# Fitting a nanobody to an SDR family oxidoreductase

A glutamate juts from a helix of the target, an SDR family NAD(P)-dependent oxidoreductase, with another acidic residue one turn away on either side. That helix, a glycine-containing loop and a short hydrophobic strand make up most of the site for our binder, a 120-residue nanobody. All structures and binding effects here are inferred by computation, not observed in an experiment.

Target sequence: MICEDLKGGRVLVTGASSGIGSAAASLFSKQNCYVGVHYFRTPEGAEKTLEQVKKNSDGILLRADVRDEKQVEQMVEQFADKAGGIDILINNAGLYMRA

Starting nanobody: QVQLQESGGGLVQPGGSLRLSCAASGLTSIVLAMSWYRQAPGKERELVATTRSSGQPPQYADSVKGRFTISRDNAKNTVSLQMNSLKPEDTAVYYCNLNGVRGLRLLNYWGQGTQVTVSS

The predicted pose of the binder on its target:
């Protein structure tokens, strides 16, 4: 399925400092999405991801400990504020905490 | 459990006014936006107006700009839609919508709808 309906969307990607999260952030930016790049402990990786996002669209860095529900909700609210809403939340960081 | 309770619909003549209200209760999540949608018979549901918790200006469908005003009472968790200069084309079921977040989960709630009929 092509992601034409996501073009110009507001997308928050958790765990976006490297790996799958970073790749997802870059992919959404190529669809002209405003991308939230979330990290917790690796700001340098997240900054590199944001650089890649900004080659295609725009975005913002967001820091939160995803084990802390209050921080997560505050992060999502902050993202929605800056982006003018939120269409998609990609929960990448939370998945590997359960394995 | 989040519940959205709509009120204020009814029958009105063209050129008249109605004020819809939607009260949210049972909120255990952060509210990101509250919106009004409408669905006319045989048509798809369409966005009418949106207000966000962030204090950004409300957004409106082109067909209602200048005639409808969305407003929010944060103290009561209530959103209202003032509908002026009503036209037969505004006849529809109007739905309140709330977008929220809990943890990493986006939440989307709908009211049951209230009928607005504009007829001479």
């Amino acid at each position: 399925m092509i992601c034409e309906d996501l073009k110009g969307g507001r997308v928050l990607v958790t765990g976006a400092s490297s790996g799958i999260g970073s790749a997802a952030a870059s992919l959404f930016s190529k669809q002209n999405c405003y991308v939230g790049v979330h990290y917790f402990r690796t700001p340098e990786g997240a900054e590199k991801t944001l650089e890649q996002v900004k080659k295609n669209s725009d975005g913002i860095l967001l820091r939160a400990d995803v084990r802390d529900e209050k921080q997560v909700e505050q992060m999502v609210e902050q993202f929605a504020d800056k982006a003018g809403g939120i269409d998609i939340l990609i929960n990448n960081a939370g998945l590997y905490m359960r394995a | 459990q989040v519940q959205l309770q709509e009120s204020g619909g009814g029958l009105v003549q063209p050129g008249g006014s109605l004020r819809l209200s939607c009260a949210a209760s049972g909120l255990t999540s952060i509210v990101l936006a509250m919106s009004w949608y409408r669905q006319a018979p045989g048509k798809e549901r369409e966005l009418v107006a949106t207000t966000r918790s962030s204090g950004q200006p409300p957004q409106y469908a082109d067909s209602v700009k200048g005639r409808f005003t969305i407003s929010r009472d944060n103290a009561k968790n209530t959103v209202s839609l003032q509908m002026n200069s009503l036209k037969p084309e505004d006849t529809a079921v109007y739905y309140c919508n709330l977008n929220g977040v809990r943890g990493l989960r986006l939440l989307n709630y709908w009211g049951q709808g209230t009928q607005v009929t504009v007829s001479s």

Numbering is sequential along each chain, with no antibody scheme applied. In the starting model, the binder's CDR1 loop rests on the helix, CDR2 meets target D81 and G84, and CDR3 spans the helix and strand. Each variant makes one swap in the working design, meaning the best design so far.

## 1. G103M

Problem: Is the G103M variant predicted to be the better binder?

Solution: No, it is predicted to be far worse. In CDR3, G103 hydrogen-bonds through its backbone to target E73. With methionine there, the nanobody has no reliable placement. The loop may need glycine's flexibility, or may lack room for a side chain so near the helix.

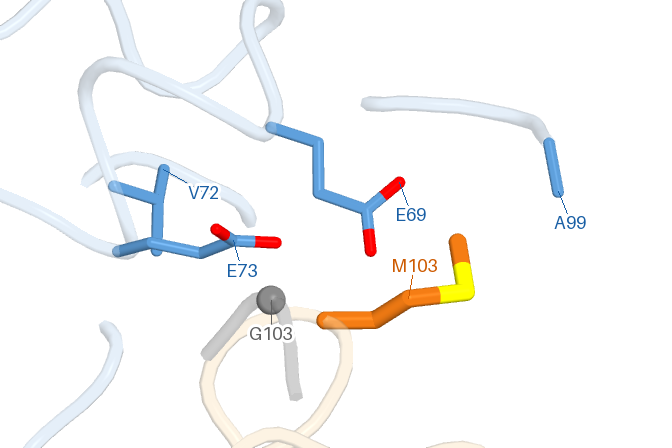
G103M near target E69, V72, E73 and A99, with the old residue in gray, the new one in orange and target residues in blue. Here and below, any dashes link polar atoms that lie close in one sampled model; the text follows the consensus of the predictions, so the two can differ.

## 2. I30F

Problem: Assume I30F is introduced. Is binding predicted to drop?

Solution: No, it is predicted to rise sharply. In CDR1, I30 touches only target E73, while phenylalanine lies against both E73 and E77, plausibly because a flat ring can cover the carbon stems of two glutamates.

Elsewhere, binder S54 gains packing and a backbone hydrogen bond with target E77 but stops packing against D81. Binder L104 reaches target V66, and binder G103 loses its bond to E73. I30F joins the working design.

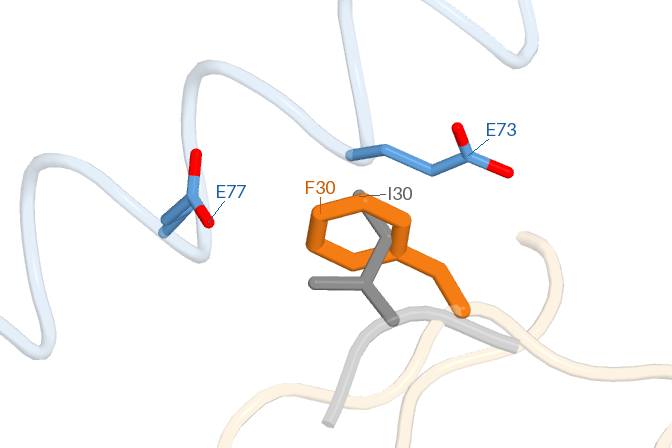
I30F beside target E73 and E77.

## 3. S54D

Problem: Is S54D favourable or unfavourable for binding?

Solution: Strongly unfavourable, by prediction. S54 in CDR2 rests against target E77, makes a backbone hydrogen bond to it, and also bonds to D81. The aspartate variant yields no trustworthy complex. A negative charge between two acids probably repels them, and it comes at the cost of serine's hydrogen-bond donor.

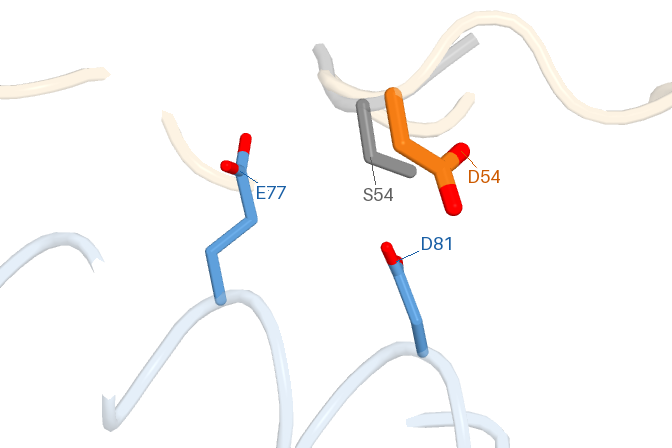
S54D near target E77 and D81, with the variant laid onto the earlier design's pose.

## 4. L104W

Problem: How is L104W predicted to affect complex formation?

Solution: Complex formation is predicted to be heavily disfavoured. L104 in CDR3 nestles among target V66, V72, L89 and N91, a mostly hydrophobic patch. With tryptophan, the model cannot place the binder convincingly. Both side chains are hydrophobic, so the likely trouble is the bulk of the double ring.

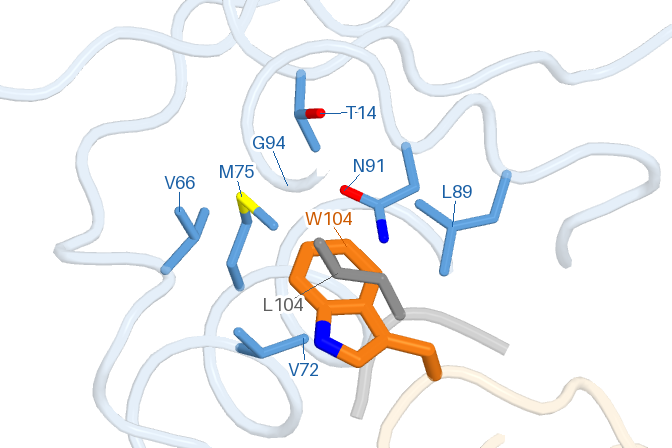
L104W among target residues including V66, V72, M75, L89 and N91.

## 5. R52G

Problem: What happens to affinity when R52G is introduced into the binder?

Solution: Predicted affinity falls steeply. In the working design, R52 of CDR2 lies against target G84 and hydrogen-bonds to its backbone, in the loop after the helix. Glycine removes the whole side chain, and no dependable binding mode remains. This suggests that the arginine acts as an anchor.

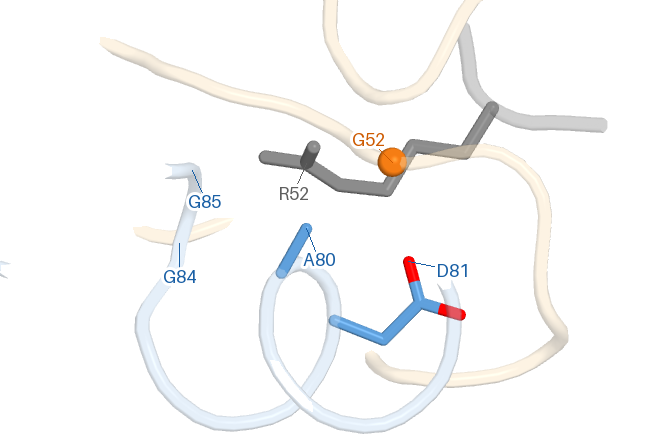
R52G near target A80, D81, G84 and G85.

## 6. R52N

Problem: Quick check on R52N: gain, loss or wash?

Solution: A large predicted loss. Where arginine bonds to the backbone of target G84, asparagine leaves the nanobody's position uncertain. Its amide can donate hydrogen bonds too, but the side chain is much shorter and probably cannot span the gap.

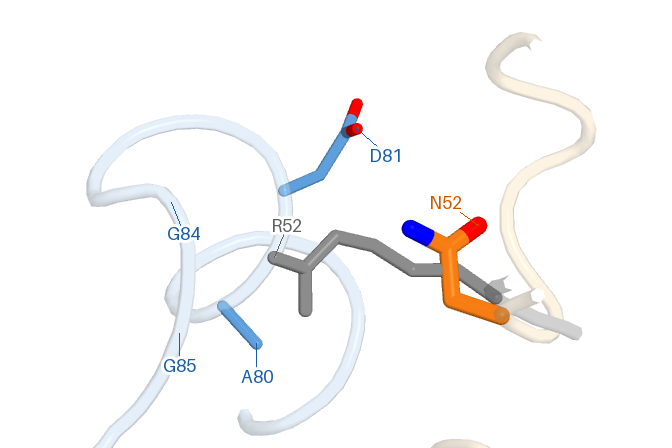
R52N beside target A80, D81, G84 and G85.

## 7. L32I

Problem: Is the L32I variant predicted to bind better than the working design?

Solution: No, it is predicted to bind worse. Leucine and isoleucine at this CDR1 position both touch target V76 and E77, so the contacts do not explain the difference. Branching closer to the backbone may make for a less comfortable fit.

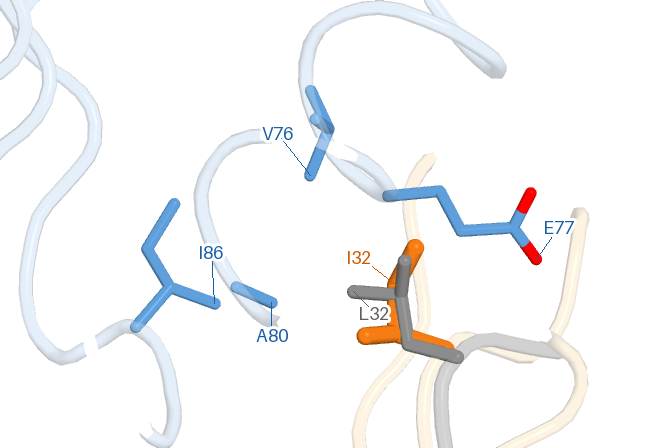
L32I near target V76, E77, A80 and I86.

## 8. R52K

Problem: Suppose the binder carries R52K. Is binding predicted to drop?

Solution: Yes, it is predicted to drop a long way. Lysine keeps the positive charge and still touches target G84, but the hydrogen bond to that backbone disappears. A new bond from binder S53 to target E77 does not compensate. Charge alone seems insufficient, which points to the reach and bonding geometry of arginine's guanidinium group.

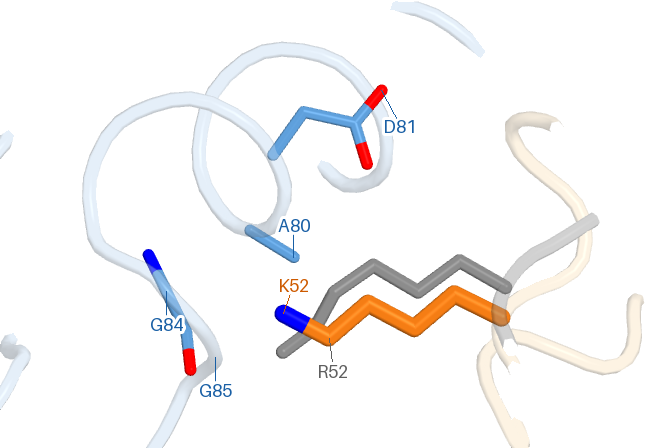
R52K alongside target A80, D81, G84 and G85.

## 9. S54Q

Problem: Does S54Q count as favourable or unfavourable for binding?

Solution: It is predicted to be very unfavourable. Glutamine lies against target E77 and D81 and hydrogen-bonds to E77. However, serine's backbone bond to E77 and its bond to D81 are both gone. The longer side chain appears unable to bridge the two acids in the same way.

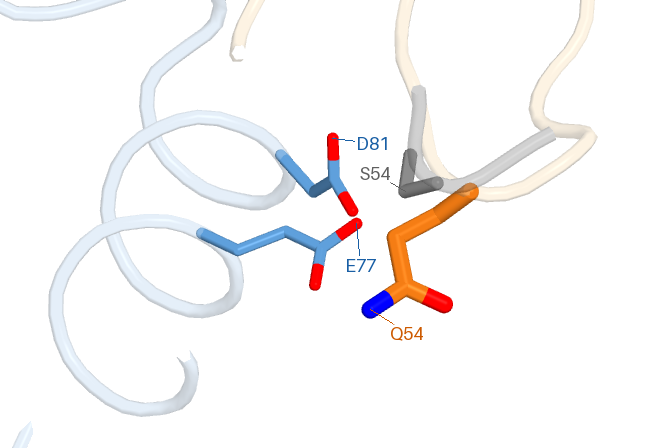
S54Q beside target E77 and D81.

## 10. F30L

Problem: What outcome would you predict for complex formation with F30L?

Solution: It is strongly disfavoured in the model. Leucine keeps the contact with target E73 but loses E77, much like the original isoleucine. Binder G103 gains backbone bonds to target E69 and E73, while binder L104 loses target V66. This partial reversal of I30F suggests that the ring offers more than hydrophobicity.

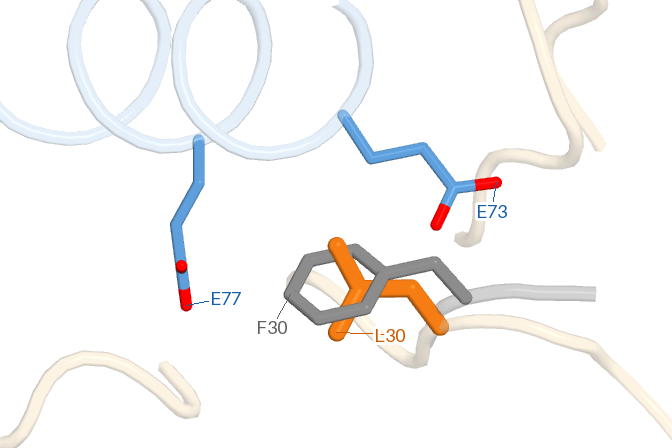
F30L beside target E73 and E77.

## 11. V101I

Problem: How does affinity for the target respond to V101I?

Solution: Computed affinity falls. V101 in CDR3 meets target V76 in a simple hydrophobic pairing, and isoleucine does the same. The extra carbon finds no new partner. Crowding is possible, though the contacts give no clear cause.

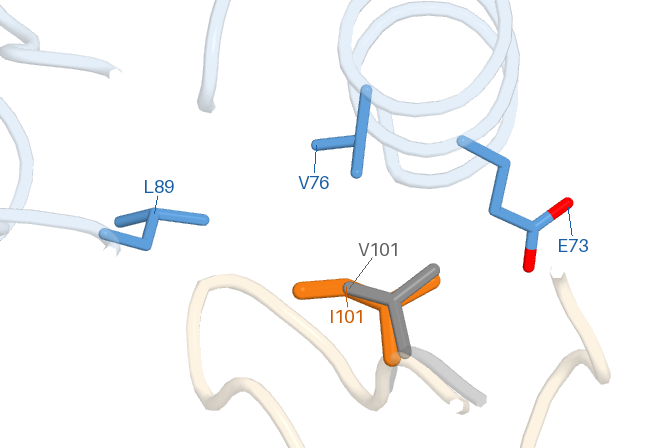
V101I near target E73, V76 and L89.

## 12. R52S

Problem: Is R52S a gain, a loss or a wash?

Solution: A heavy loss, by prediction. Without arginine's packing and hydrogen bond at target G84, the model finds no convincing arrangement for the two proteins. Serine's hydroxyl presumably sits too close to the binder's own backbone to reach that loop.

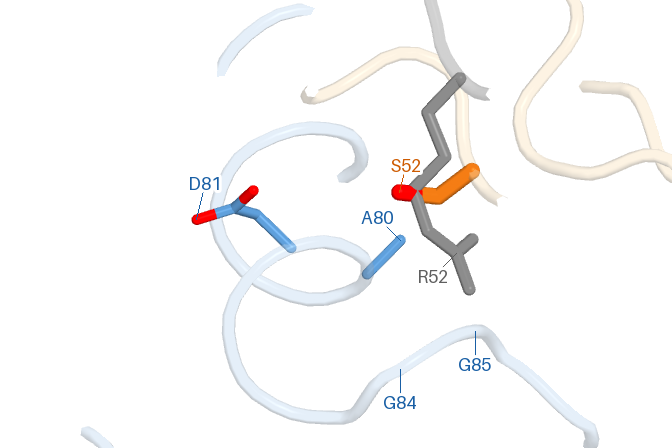
R52S near target A80, D81, G84 and G85.

## 13. S54W

Problem: Does S54W give the better predicted binder?

Solution: No, it is predicted to be far worse. Serine's bonds to target E77 and D81 give way to a complex that cannot be modelled with confidence. CDR2 runs close to the helix here, and tryptophan is probably too large for the space.

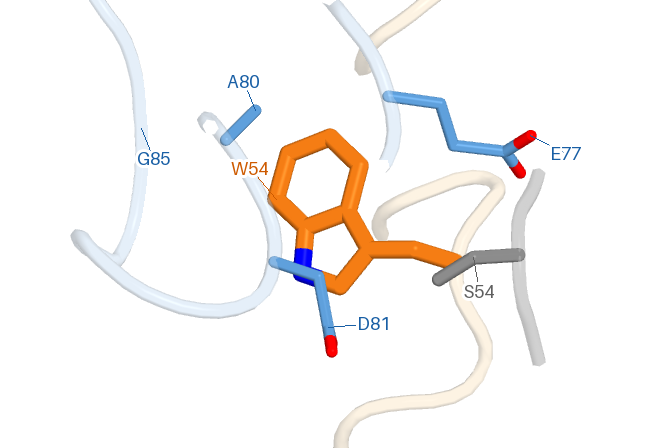
S54W near target E77, A80, D81 and G85.

## 14. S54A

Problem: Assume S54A is introduced. Is binding expected to weaken?

Solution: Yes, it is expected to weaken greatly. Alanine lacks only serine's hydroxyl, yet the binder no longer has a well-defined position against target E77 and D81. Crowding is hard to blame for this swap, so the hydroxyl itself seems to matter, probably through the bond to D81.

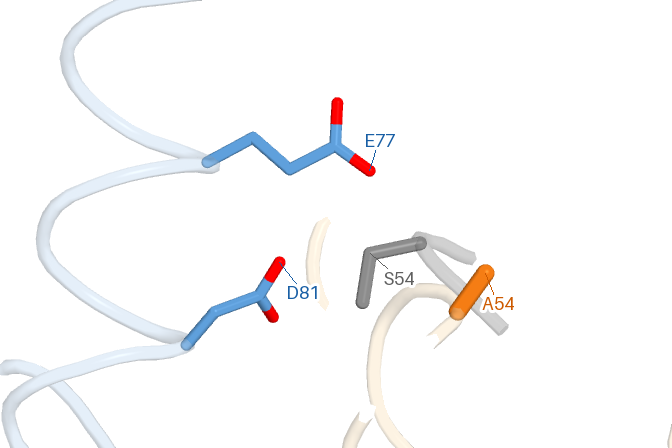
S54A beside target E77 and D81.

## 15. L32Y

Problem: Is L32Y favourable or unfavourable for binding?

Solution: Favourable, by prediction. Tyrosine keeps leucine's contacts with target V76 and E77 and adds A80 on the helix and I86 in the following loop. Binder S53 also gains a hydrogen bond to target E77. The longer aromatic side chain plausibly covers hydrophobic surface that neither leucine nor isoleucine reaches. L32Y joins I30F in the working design.

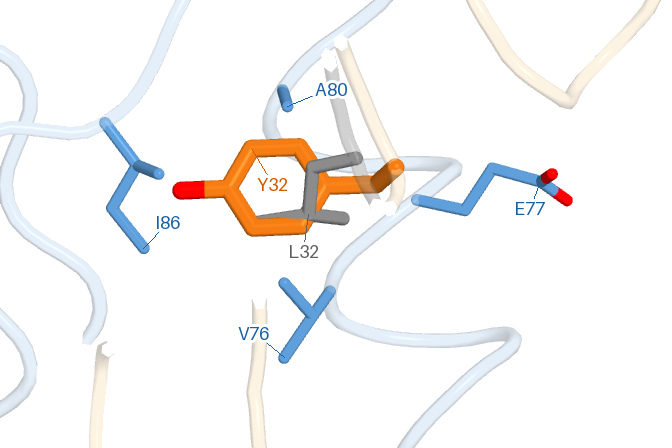
L32Y among target V76, E77, A80 and I86.

## 16. S54Y

Problem: What is the predicted effect of S54Y on complex formation?

Solution: Complex formation is predicted to be strongly disfavoured. Tyrosine rests against target E77 and D81 but makes neither of serine's hydrogen bonds, and binder R52 loses its bond to the backbone of target G84. A hydroxyl at the far end of a ring seems to be no substitute, and the bulk may disturb the rest of CDR2.

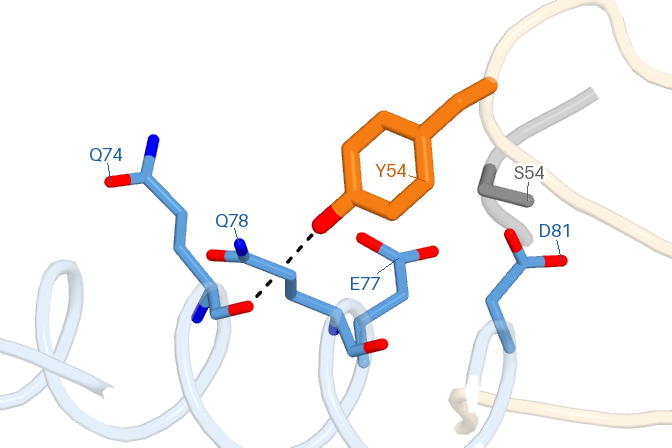
S54Y near target Q74, E77, Q78 and D81.

## 17. R52S alongside Y32

Problem: What happens to affinity with R52S now that the binder carries Y32?

Solution: Predicted affinity again falls steeply. The hydrogen bond to the backbone of target G84 is lost, and serine only grazes target D81. The extra packing from Y32 apparently cannot stand in for the arginine.

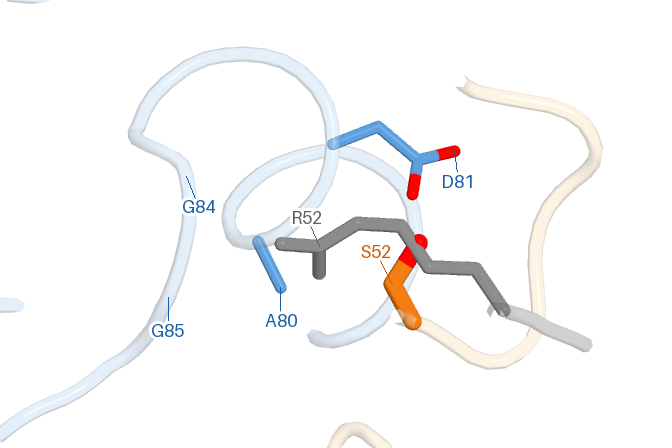
R52S beside target A80, D81, G84 and G85.

## 18. F30R

Problem: Quick check on F30R: gain, loss or wash?

Solution: A large predicted loss. Arginine might seem a natural partner for target E73 and E77, but it trades phenylalanine's packing on both for no lasting contact, and the nanobody shifts.

Binder Y32 loses target V76 and I86, while R52 touches target G84 without its hydrogen bond. Binder N99 picks up a contact with target G85 and a bond to the backbone of I86, which does not make up the difference. Shape appears to count for more than opposite charge here.

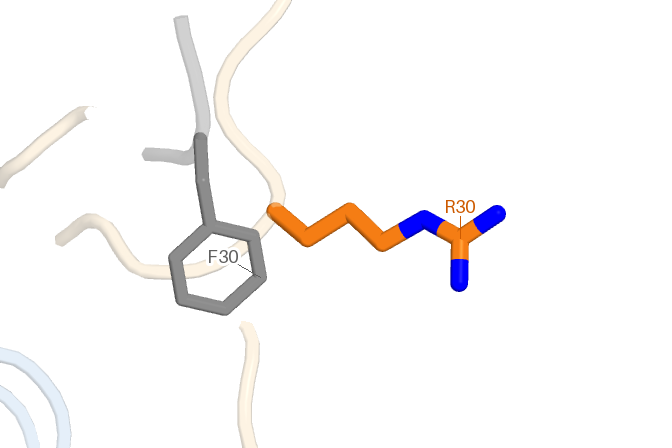
F30R with the old binder laid onto the new pose and no target residue close enough to be drawn.

## What this target wants from a binder

The best design overall is I30F/L32Y. It is predicted to bind far better than the starting nanobody, and its interface is modelled with confidence.

Final sequence: QVQLQESGGGLVQPGGSLRLSCAASGLTSFVYAMSWYRQAPGKERELVATTRSSGQPPQYADSVKGRFTISRDNAKNTVSLQMNSLKPEDTAVYYCNLNGVRGLRLLNYWGQGTQVTVSS

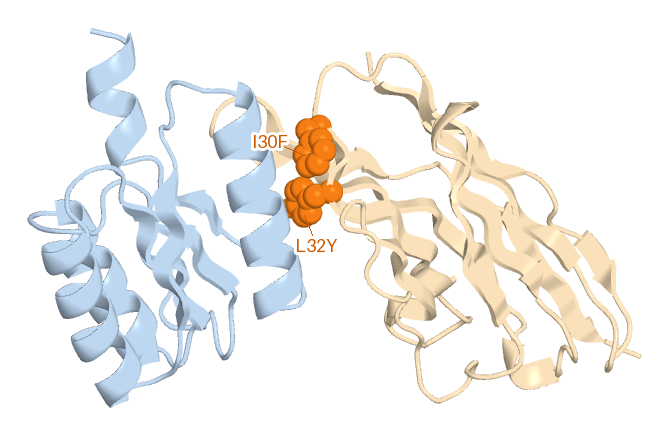
The whole final complex, with the target in pale blue, the binder in pale orange and the I30F/L32Y side chains as orange spheres.

In CDR1, the predictions favour aromatic rings along the helix. Binder F30 covers target E73 and E77, while Y32 extends from target V76 and E77 to A80 and I86. Leucine and isoleucine do less well at both positions.

In CDR2, they favour precisely placed hydrogen bonds: a long arginine at 52 to reach the backbone of target G84, and a small serine at 54 to bridge target E77 and D81. Every replacement tried at either position is predicted to bind far worse. Binder S53 adds a bond to target E77, and binder Q56 rests against D81.

In CDR3, they favour keeping glycine at 103 and modest aliphatic side chains nearby, with V101 against target E73 and V76, and L104 among target V66, V72, L89 and N91. Binder L106 covers target I86, I88 and L89, although no variant tests it.

The predictions argue against added bulk at binder positions 54, 101, 103 and 104, against losing the hydroxyl at 54, and against shortening the arginine at 52. They also caution against choosing by charge alone: at binder position 30, this acidic helix is modelled to prefer phenylalanine to arginine by a wide margin.